Interviewer: The target is an antibiotic biosynthesis monooxygenase from Rhodospirillaceae.

Target sequence: MFVAMNRFKVLADQAPAFEAIWRGREGRLGRQPGFLSFHLLRGPAAEGHVLYVSHACWRTEADFEAWAHSEAFAAAHRNGGQTRALLSEGPQFEGFTVVLTEGEDGSA

Starting nanobody, numbered sequentially along the chain: EVQLQASGGGLVQAGGSLRLSCAASRSISHILRSGWYRQAPGKQRELVASITFSGSTYYPDSVKGRFAISRDNAENTVYLQMNSLKPEDTAVYYCNTYVTIDNEFWGQGTQVTVSS

Modelled complex:
Amino acid sequence: MFVAMNRFKVLADQAPAFEAIWRGREGRLGRQPGFLSFHLLRGPAAEGHVLYVSHACWRTEADFEAWAHSEAFAAAHRNGGQTRALLSEGPQFEGFTVVLTEGEDGSA
Amino acid sequence: EVQLQASGGGLVQAGGSLRLSCAASRSISHILRSGWYRQAPGKQRELVASITFSGSTYYPDSVKGRFAISRDNAENTVYLQMNSLKPEDTAVYYCNTYVTIDNEFWGQGTQVTVSS
């Protein structure tokens, strides 16, 4: 399993606008091969910003890379720059291979 | 603000080679995907190569084995090596870059003309 994350430092007075952009976008990741889940996470407020993390789980890194090369990826980014103006600093992308999983009933 | 400058186009005979360059106006520290598109007159723009942050590459069947995309992060430049060129490859070639979520940048086109 592969987890793709972006960390965002959102200007504190722009947090509602930031969330509205994400709620308004068409969620097409559920149609992508190997996509498992997406969450937009709101963290603590600090020094004029609120931390957000986009958290996407994929069955494999290869499935994530196939999406990253796809037209679906390009379509999702075609209105670029709207989110950038709401940030105090640029987002930071990080990709992770899952090495341990534990479910609600202890299953992995 | 990031500007992309595509260069290296020109006139070449069929079977020849060209190398296109796409230089960023400043350092881009977190590139998610870079790519090359082409558009011939009266046709839709099509992707011909892409490279992700991990170095994974993609090519459509029409150019696979003939085109190669690469990235030099120290020079903030993405390259497209085009070999075994055909008249059907004649088009304006554009580069683009996705730096983060919803940040897309496009370069100006560079003309590639392949004569028979």
């Amino acid at each position: 399993m592969f987890v793709a994350m972006n960390r965002f430092k959102v200007l504190a007075d722009q947090a509602p606008a930031f969330e509205a952009i994400w709620r308004g976008r068409e969620g097409r990741l559920g149609r992508q091969p190997g996509f498992l889940s997406f969450h937009l996470l709101r963290g603590p407020a600090a020094e004029g910003h609120v931390l957000y993390v986009s958290h996407a789980c994929w069955r494999t890194e290869a499935d994530f890379e196939a999406w990253a090369h796809s037209e679906a990826f390009a379509a999702a980014h075609r209105n670029g720059g709207q989110t950038r103006a709401l940030l105090s600093e640029g987002p930071q992308f990080e990709g992770f291979t899952v090495v341990l999983t534990e479910g609600e009933d202890g299953s992995a | 603000e990031v500007q992309l400058q595509a260069s290296g186009g020109g006139l070449v005979q069929a079977g020849g080679s060209l190398r296109l360059s796409c230089a960023a106006s400043r350092s881009i520290s977190h590139i998610l995907r870079s790519g090359w598109y082409r558009q011939a007159p009266g046709k839709q723009r099509e992707l011909v190569a892409s490279i992700t942050f991990s170095g994974s590459t993609y090519y459509p069947d029409s150019v696979k084995g003939r085109f190669a995309i690469s990235r030099d992060n120290a020079e903030n430049t993405v390259y497209l090596q085009m070999n075994s060129l055909k008249p059907e490859d004649t088009a304006v070639y554009y580069c683009n870059t996705y730096v983060t979520i919803d940040n897309e940048f496009w370069g100006q086109g560079t003309q590639v003309t392949v004569s028979s």

Designer: Every structure and change in binding here is a computational prediction, not an observation.

Interviewer: With N103D in the binder's CDR3, would the model have it hold the target more firmly?

Designer: No, about as firmly as before. Asn103 only grazes the target, whereas aspartate forms a salt bridge with the target's Arg84 and rests against its Pro91. The charges suit each other, but the cost of shedding water may cancel the benefit. The starting design remains the template, the best so far, on which the next edit is made.

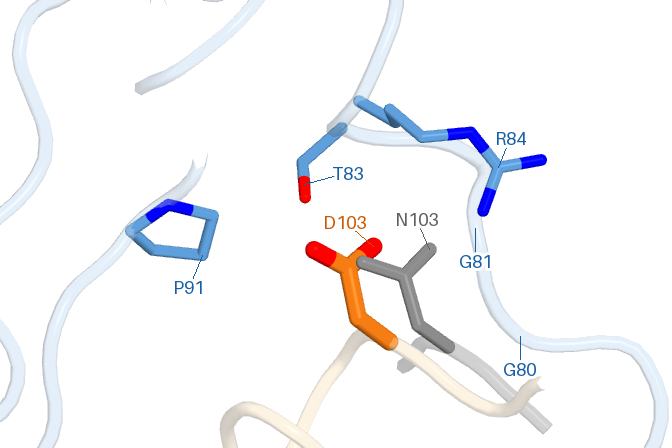
N103D near target Arg84 and Pro91, with the old side chain gray, the new one orange and target residues blue. Only one of the repeated predictions is pictured each time, with dashes for its possible hydrogen bonds; only those that persist from model to model count as bonds in the text.

Interviewer: Are Y98W, T100A and N103D together, all in CDR3, tolerated without loss of predicted affinity?

Designer: Yes, and predicted affinity even improves. Trp98 keeps tyrosine's contacts with target Phe73, Ala74 and His77, and its larger ring also reaches Arg78. Thr100 lay against target Pro91; the smaller alanine adds Gln92 and Phe93. Asp103 again pairs with Arg84. The binder shifts, and its Ile101 gains a backbone hydrogen bond to target Asn6. N103D did little alone, but the credit can't be divided. All three enter the template.

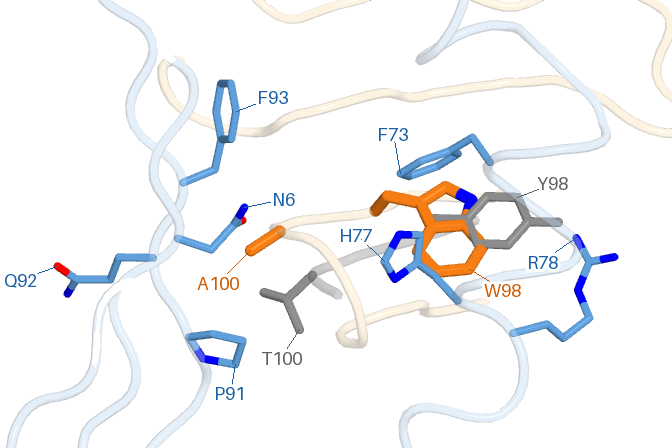
Y98W and T100A beside target Phe73, His77, Arg78, Pro91, Gln92 and Phe93.

Interviewer: Is predicted binding worse or better with S54P, in CDR2?

Designer: Much worse. The binder's Ser54 hydrogen-bonds to Glu65 on a target helix. Proline has no hydrogen to donate and restricts the backbone, and either could matter. The model finds no reliable placement for this variant, so its contacts are unknown. Serine stays.

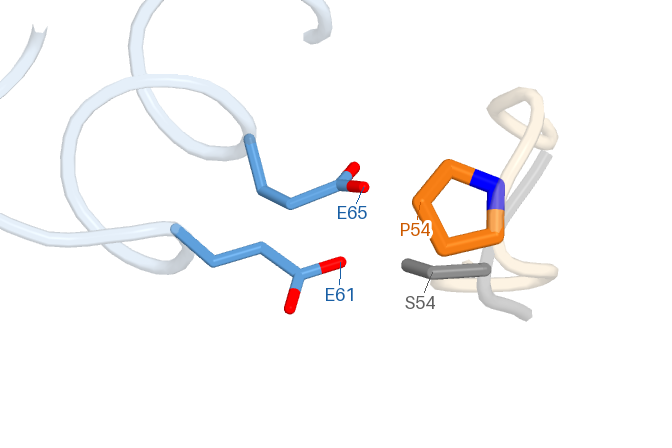
S54P with target Glu61 and Glu65.

Interviewer: How does T52N, in the same loop, alter the way the binder recognises the target?

Designer: Predicted recognition worsens sharply. Thr52 hydrogen-bonds to target Glu65 and packs against both it and His69. Asparagine keeps the bond but loses the packing, and the binder's Ser50 and Ser54 lose their own hydrogen bonds to that helix. I infer that this spot values nonpolar contact, which an amide supplies poorly. The template is unchanged.

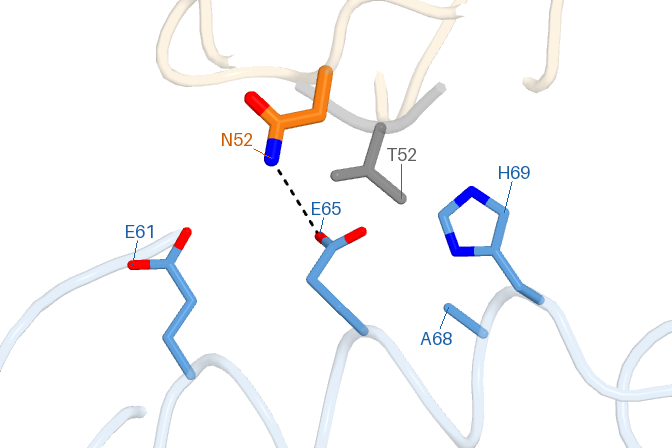
T52N beside target Glu65, Ala68 and His69.

Interviewer: I'm thinking about L32I, in CDR1. Is it worth it?

Designer: Probably not; binding is predicted to fall steeply. Both side chains touch the target's Phe73 and Phe93, but with isoleucine the binder's Ile101 loses its contacts with target Asn6 and Phe8. Isoleucine branches closer to the backbone, which may change how the binder seats against those rings. Leucine stays.

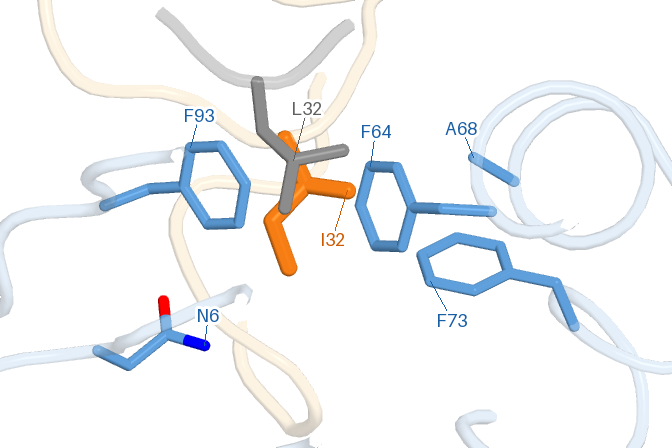
L32I among target Phe64, Phe73 and Phe93.

Interviewer: With V99P in CDR3, would the modelled grip be firmer?

Designer: Yes, firmer. Valine only brushes target Pro91 and Phe93, and proline only Phe93, so contacts don't explain the gain. Proline may steady the loop in a shape that presents its neighbours well. It joins the template.

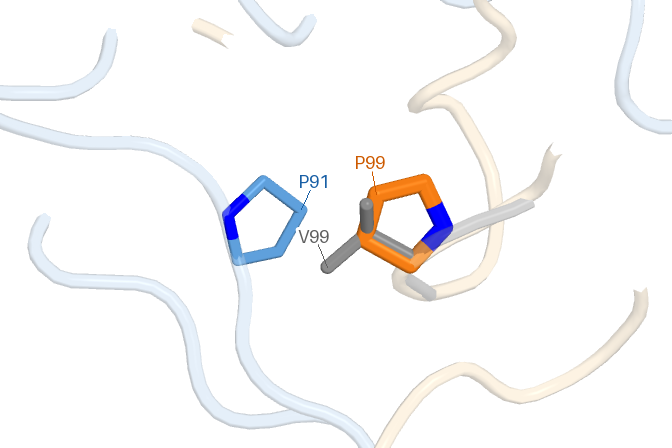
V99P near target Pro91.

Interviewer: Is E104Q, further along CDR3, tolerated in the predictions?

Designer: No, predicted affinity is lost. Glu104 lies against target Arg78 and forms a salt bridge with it. Glutamine, similar in size but neutral, loses both interactions and keeps only the backbone hydrogen bond to target Arg84. That suggests the negative charge matters here, so glutamate stays.

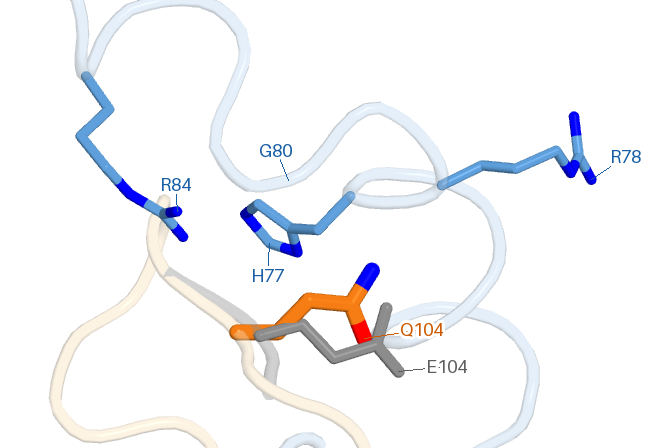
E104Q near target Arg78 and Arg84.

Interviewer: Is computed binding worse or better with S50R, in CDR2?

Designer: Far worse. Ser50 hydrogen-bonds to target His69. Arginine packs against that residue, bonds to its backbone and gains a salt bridge with target Glu71. But the binder's Arg33 loses its bond to the His69 backbone, and its Ser56 comes away from target Glu65. The long side chain probably disturbs its neighbours more than the new charge pair repays. We keep serine.

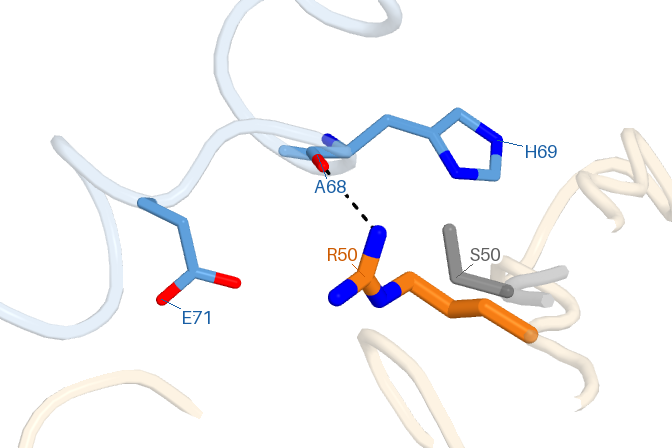
S50R beside target His69 and Glu71.

Interviewer: How does T57L, also in CDR2, alter recognition?

Designer: Predicted recognition is essentially unchanged. Threonine and leucine both hardly reach target His69, so the extra hydrophobic surface seems to have little to work with. The edit isn't carried forward.

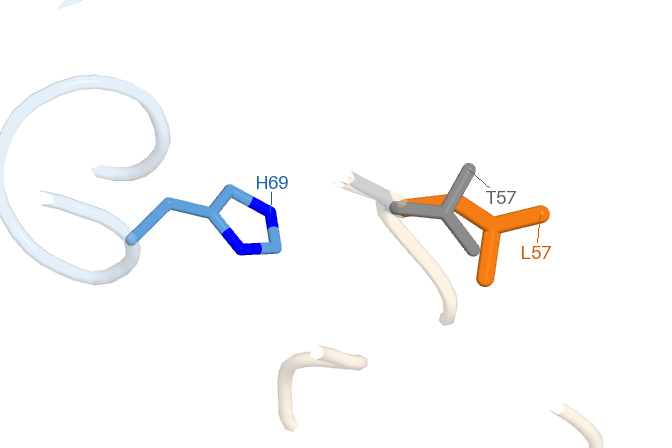
T57L near target His69.

Interviewer: What about D102S, in CDR3? Worth making?

Designer: Probably not; a large fall in binding is predicted. Asp102 forms a salt bridge with target Arg25, hydrogen-bonds to His77 and Thr83, and fits against Gly80 and Thr83. Serine merely skims target Gly80 and Gly81, and the binder's Trp98 and Ala100 lose contacts too. The carboxylate appears to anchor the loop with a charge and reach that serine lacks. It stays.

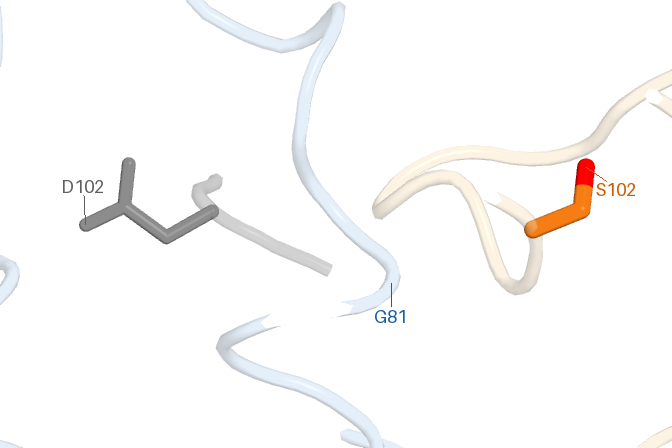
D102S near target Gly81, with the old binder laid onto the new pose.

Interviewer: Would A100S, in the same loop, give a firmer hold in the model?

Designer: No, a much weaker one. Ala100 nestles against target Pro91, Gln92 and Phe93. Serine keeps Pro91 and picks up Asn6 but leaves the other two, while the binder's Ile101 loses target Phe8. A hydroxyl is probably costly in this snug, largely nonpolar spot, where it finds no hydrogen-bond partner on the target. Alanine remains.

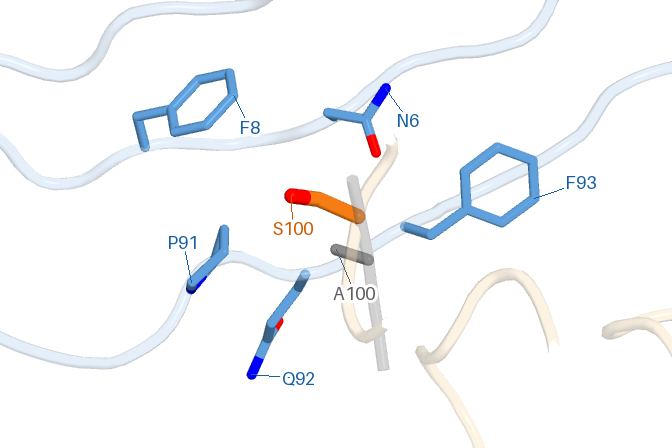
A100S among target Asn6, Pro91, Gln92 and Phe93.

Interviewer: Is S50T, back in CDR2, tolerated without loss of computed affinity?

Designer: Yes, with predicted affinity about the same. Threonine preserves serine's hydrogen bond to target His69, so a small hydroxyl side chain seems sufficient. Hydrogen bonds from binder Tyr37 to target Arg78 and from binder Asp102 to target His77 disappear at little apparent cost. With no gain, the template keeps serine.

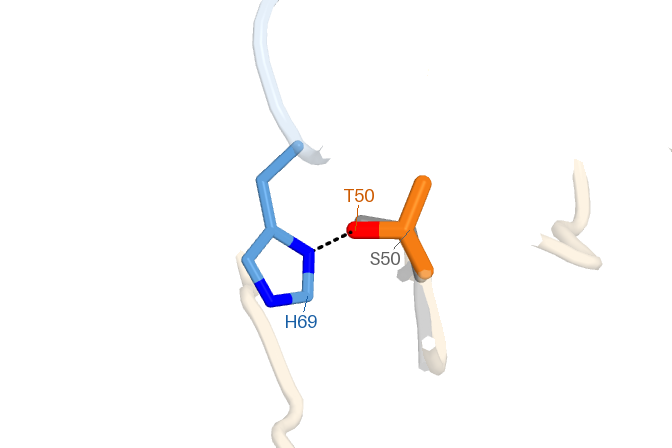
S50T beside target His69.

Interviewer: Is predicted binding worse or better with L32T, in CDR1?

Designer: Worse. Threonine still touches target Phe73 and Phe93, but the binder shifts, separating its Trp98 from target Arg78 and its Ala100 from target Pro91. Threonine branches near the backbone, as isoleucine does, and isoleucine fared worse still despite being hydrophobic. Leucine's shape therefore seems to matter, and it stays.

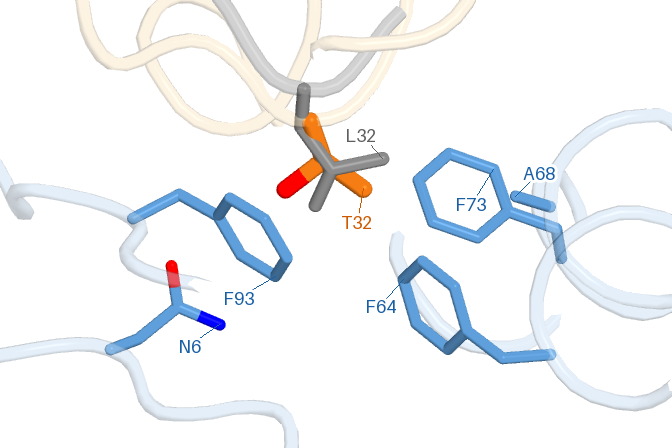
L32T among target Phe64, Phe73 and Phe93.

Interviewer: How do Y58T in CDR2, with E104W and F105W in CDR3, alter recognition?

Designer: Predicted recognition deteriorates greatly. Thr58 keeps tyrosine's packing against target His69 and adds a hydrogen bond. Trp104 gives up the salt bridge with target Arg78 and leans on His77 instead. Trp105 scarcely meets target Arg84, which phenylalanine packed against, and the binder shifts. Losing the charge fits the E104Q result, but no single edit can be blamed. None is kept.

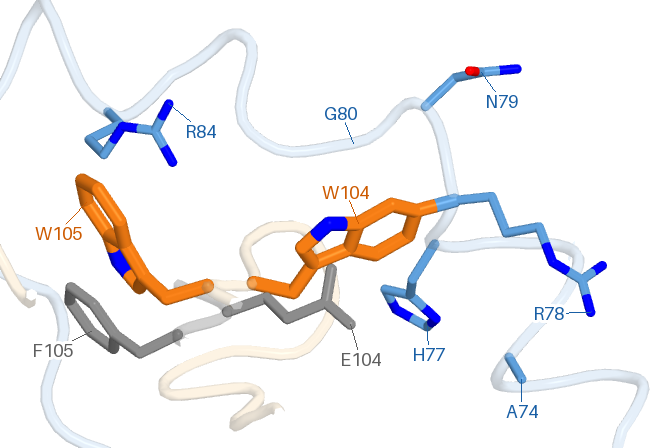
E104W and F105W near target His77, Arg78 and Arg84.

Interviewer: Now T52L, in CDR2. Is that worth it?

Designer: Probably, yes. A gain in binding is predicted. In the current template, Thr52 only packs against target His69. Leucine spreads across Glu65, Ala68 and His69, and the binder's Leu32 gains contact with target Phe64. Taken with the asparagine result, this suggests that covering the helix face counts for more here than hydrogen bonding. Leu52 enters the template.

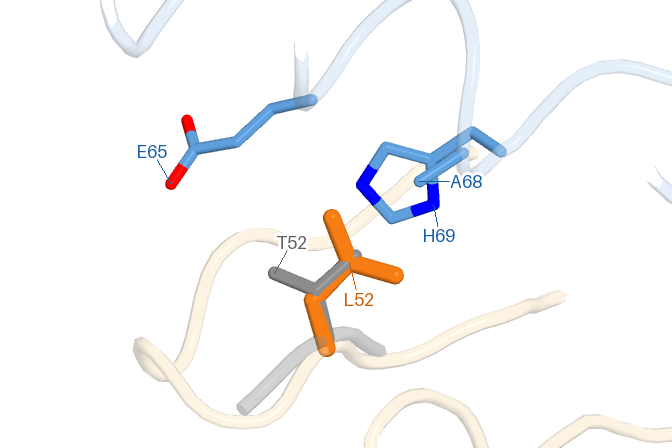
T52L against target Glu65, Ala68 and His69.

Interviewer: With Leu52 in place, would T57L make the predicted hold firmer?

Designer: No, it is about as firm as before. Either residue again sits at the fringe of target His69, so the nearby edit doesn't seem to give this position a role. Threonine stays.

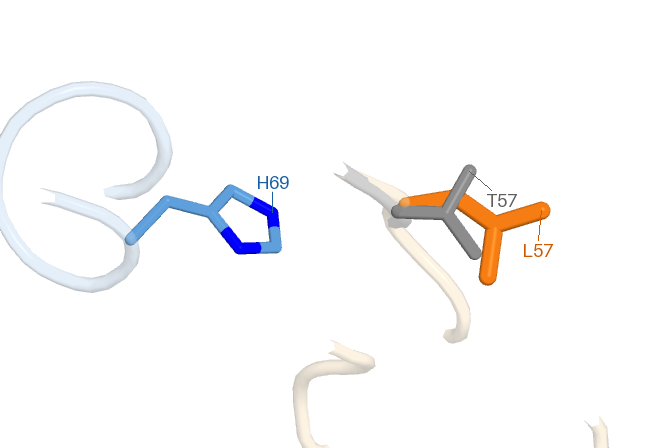
T57L with target His69.

Interviewer: Is I101Y, in CDR3, tolerated in the model?

Designer: No, predicted affinity drops heavily. Ile101 sits among target Asn6, Phe8, Trp22, Phe73 and His77, with its backbone hydrogen-bonded to Asn6. Tyrosine loses that bond and the Phe73 contact, and the binder's Trp98 and Ala100 each lose a contact as well. The ring is probably too bulky for this pocket and displaces the loop. Isoleucine stays.

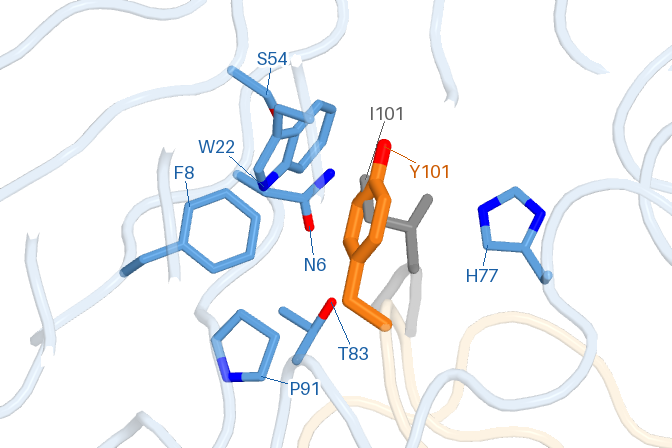
I101Y among target Asn6, Phe8, Trp22 and His77.

Interviewer: Which design comes out best overall?

Designer: The one carrying T52L, Y98W, V99P, T100A and N103D. It is predicted to bind far better than the start, with a confidently modelled interface.

Its sequence is: EVQLQASGGGLVQAGGSLRLSCAASRSISHILRSGWYRQAPGKQRELVASILFSGSTYYPDSVKGRFAISRDNAENTVYLQMNSLKPEDTAVYYCNTWPAIDDEFWGQGTQVTVSS

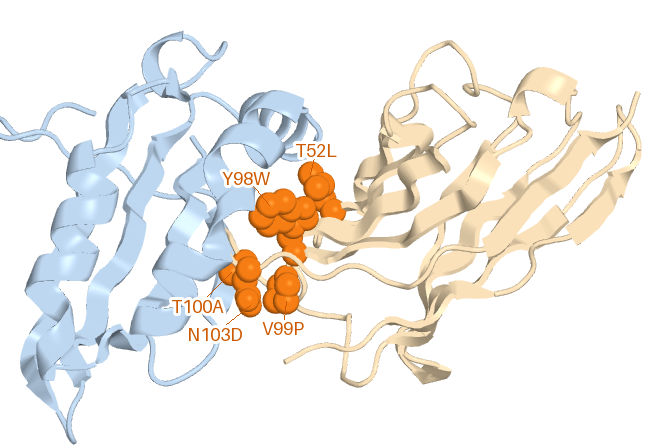
The final complex, with the target pale blue, the binder pale orange and side chains that differ from the start as orange spheres.

Interviewer: So what does this target want from a binder?

Designer: The predictions favor closely fitted nonpolar side chains around the target's aromatic residues: leucine at binder position 32, alanine at 100 and isoleucine at 101. Proline at 99 helps, perhaps through loop shape. Tryptophan at 98 covers the helix from target Phe73 to Arg78, though it was never tested alone.

They also favor acids facing the target's arginines, particularly Asp102 toward Arg25 and Glu104 toward Arg78. Asp103 pairs with Arg84 but brings no clear gain by itself. Along the helix bearing target Glu65 and His69, they favor leucine at binder position 52, serine at 54 and a small hydroxyl side chain at 50, while 57 seems indifferent.

They argue against removing the charge at 102 or 104, adding bulk at 50 or 101, or using isoleucine or threonine at 32, asparagine at 52, proline at 54 or serine at 100. A new contact is a poor trade if it unseats the residues around it.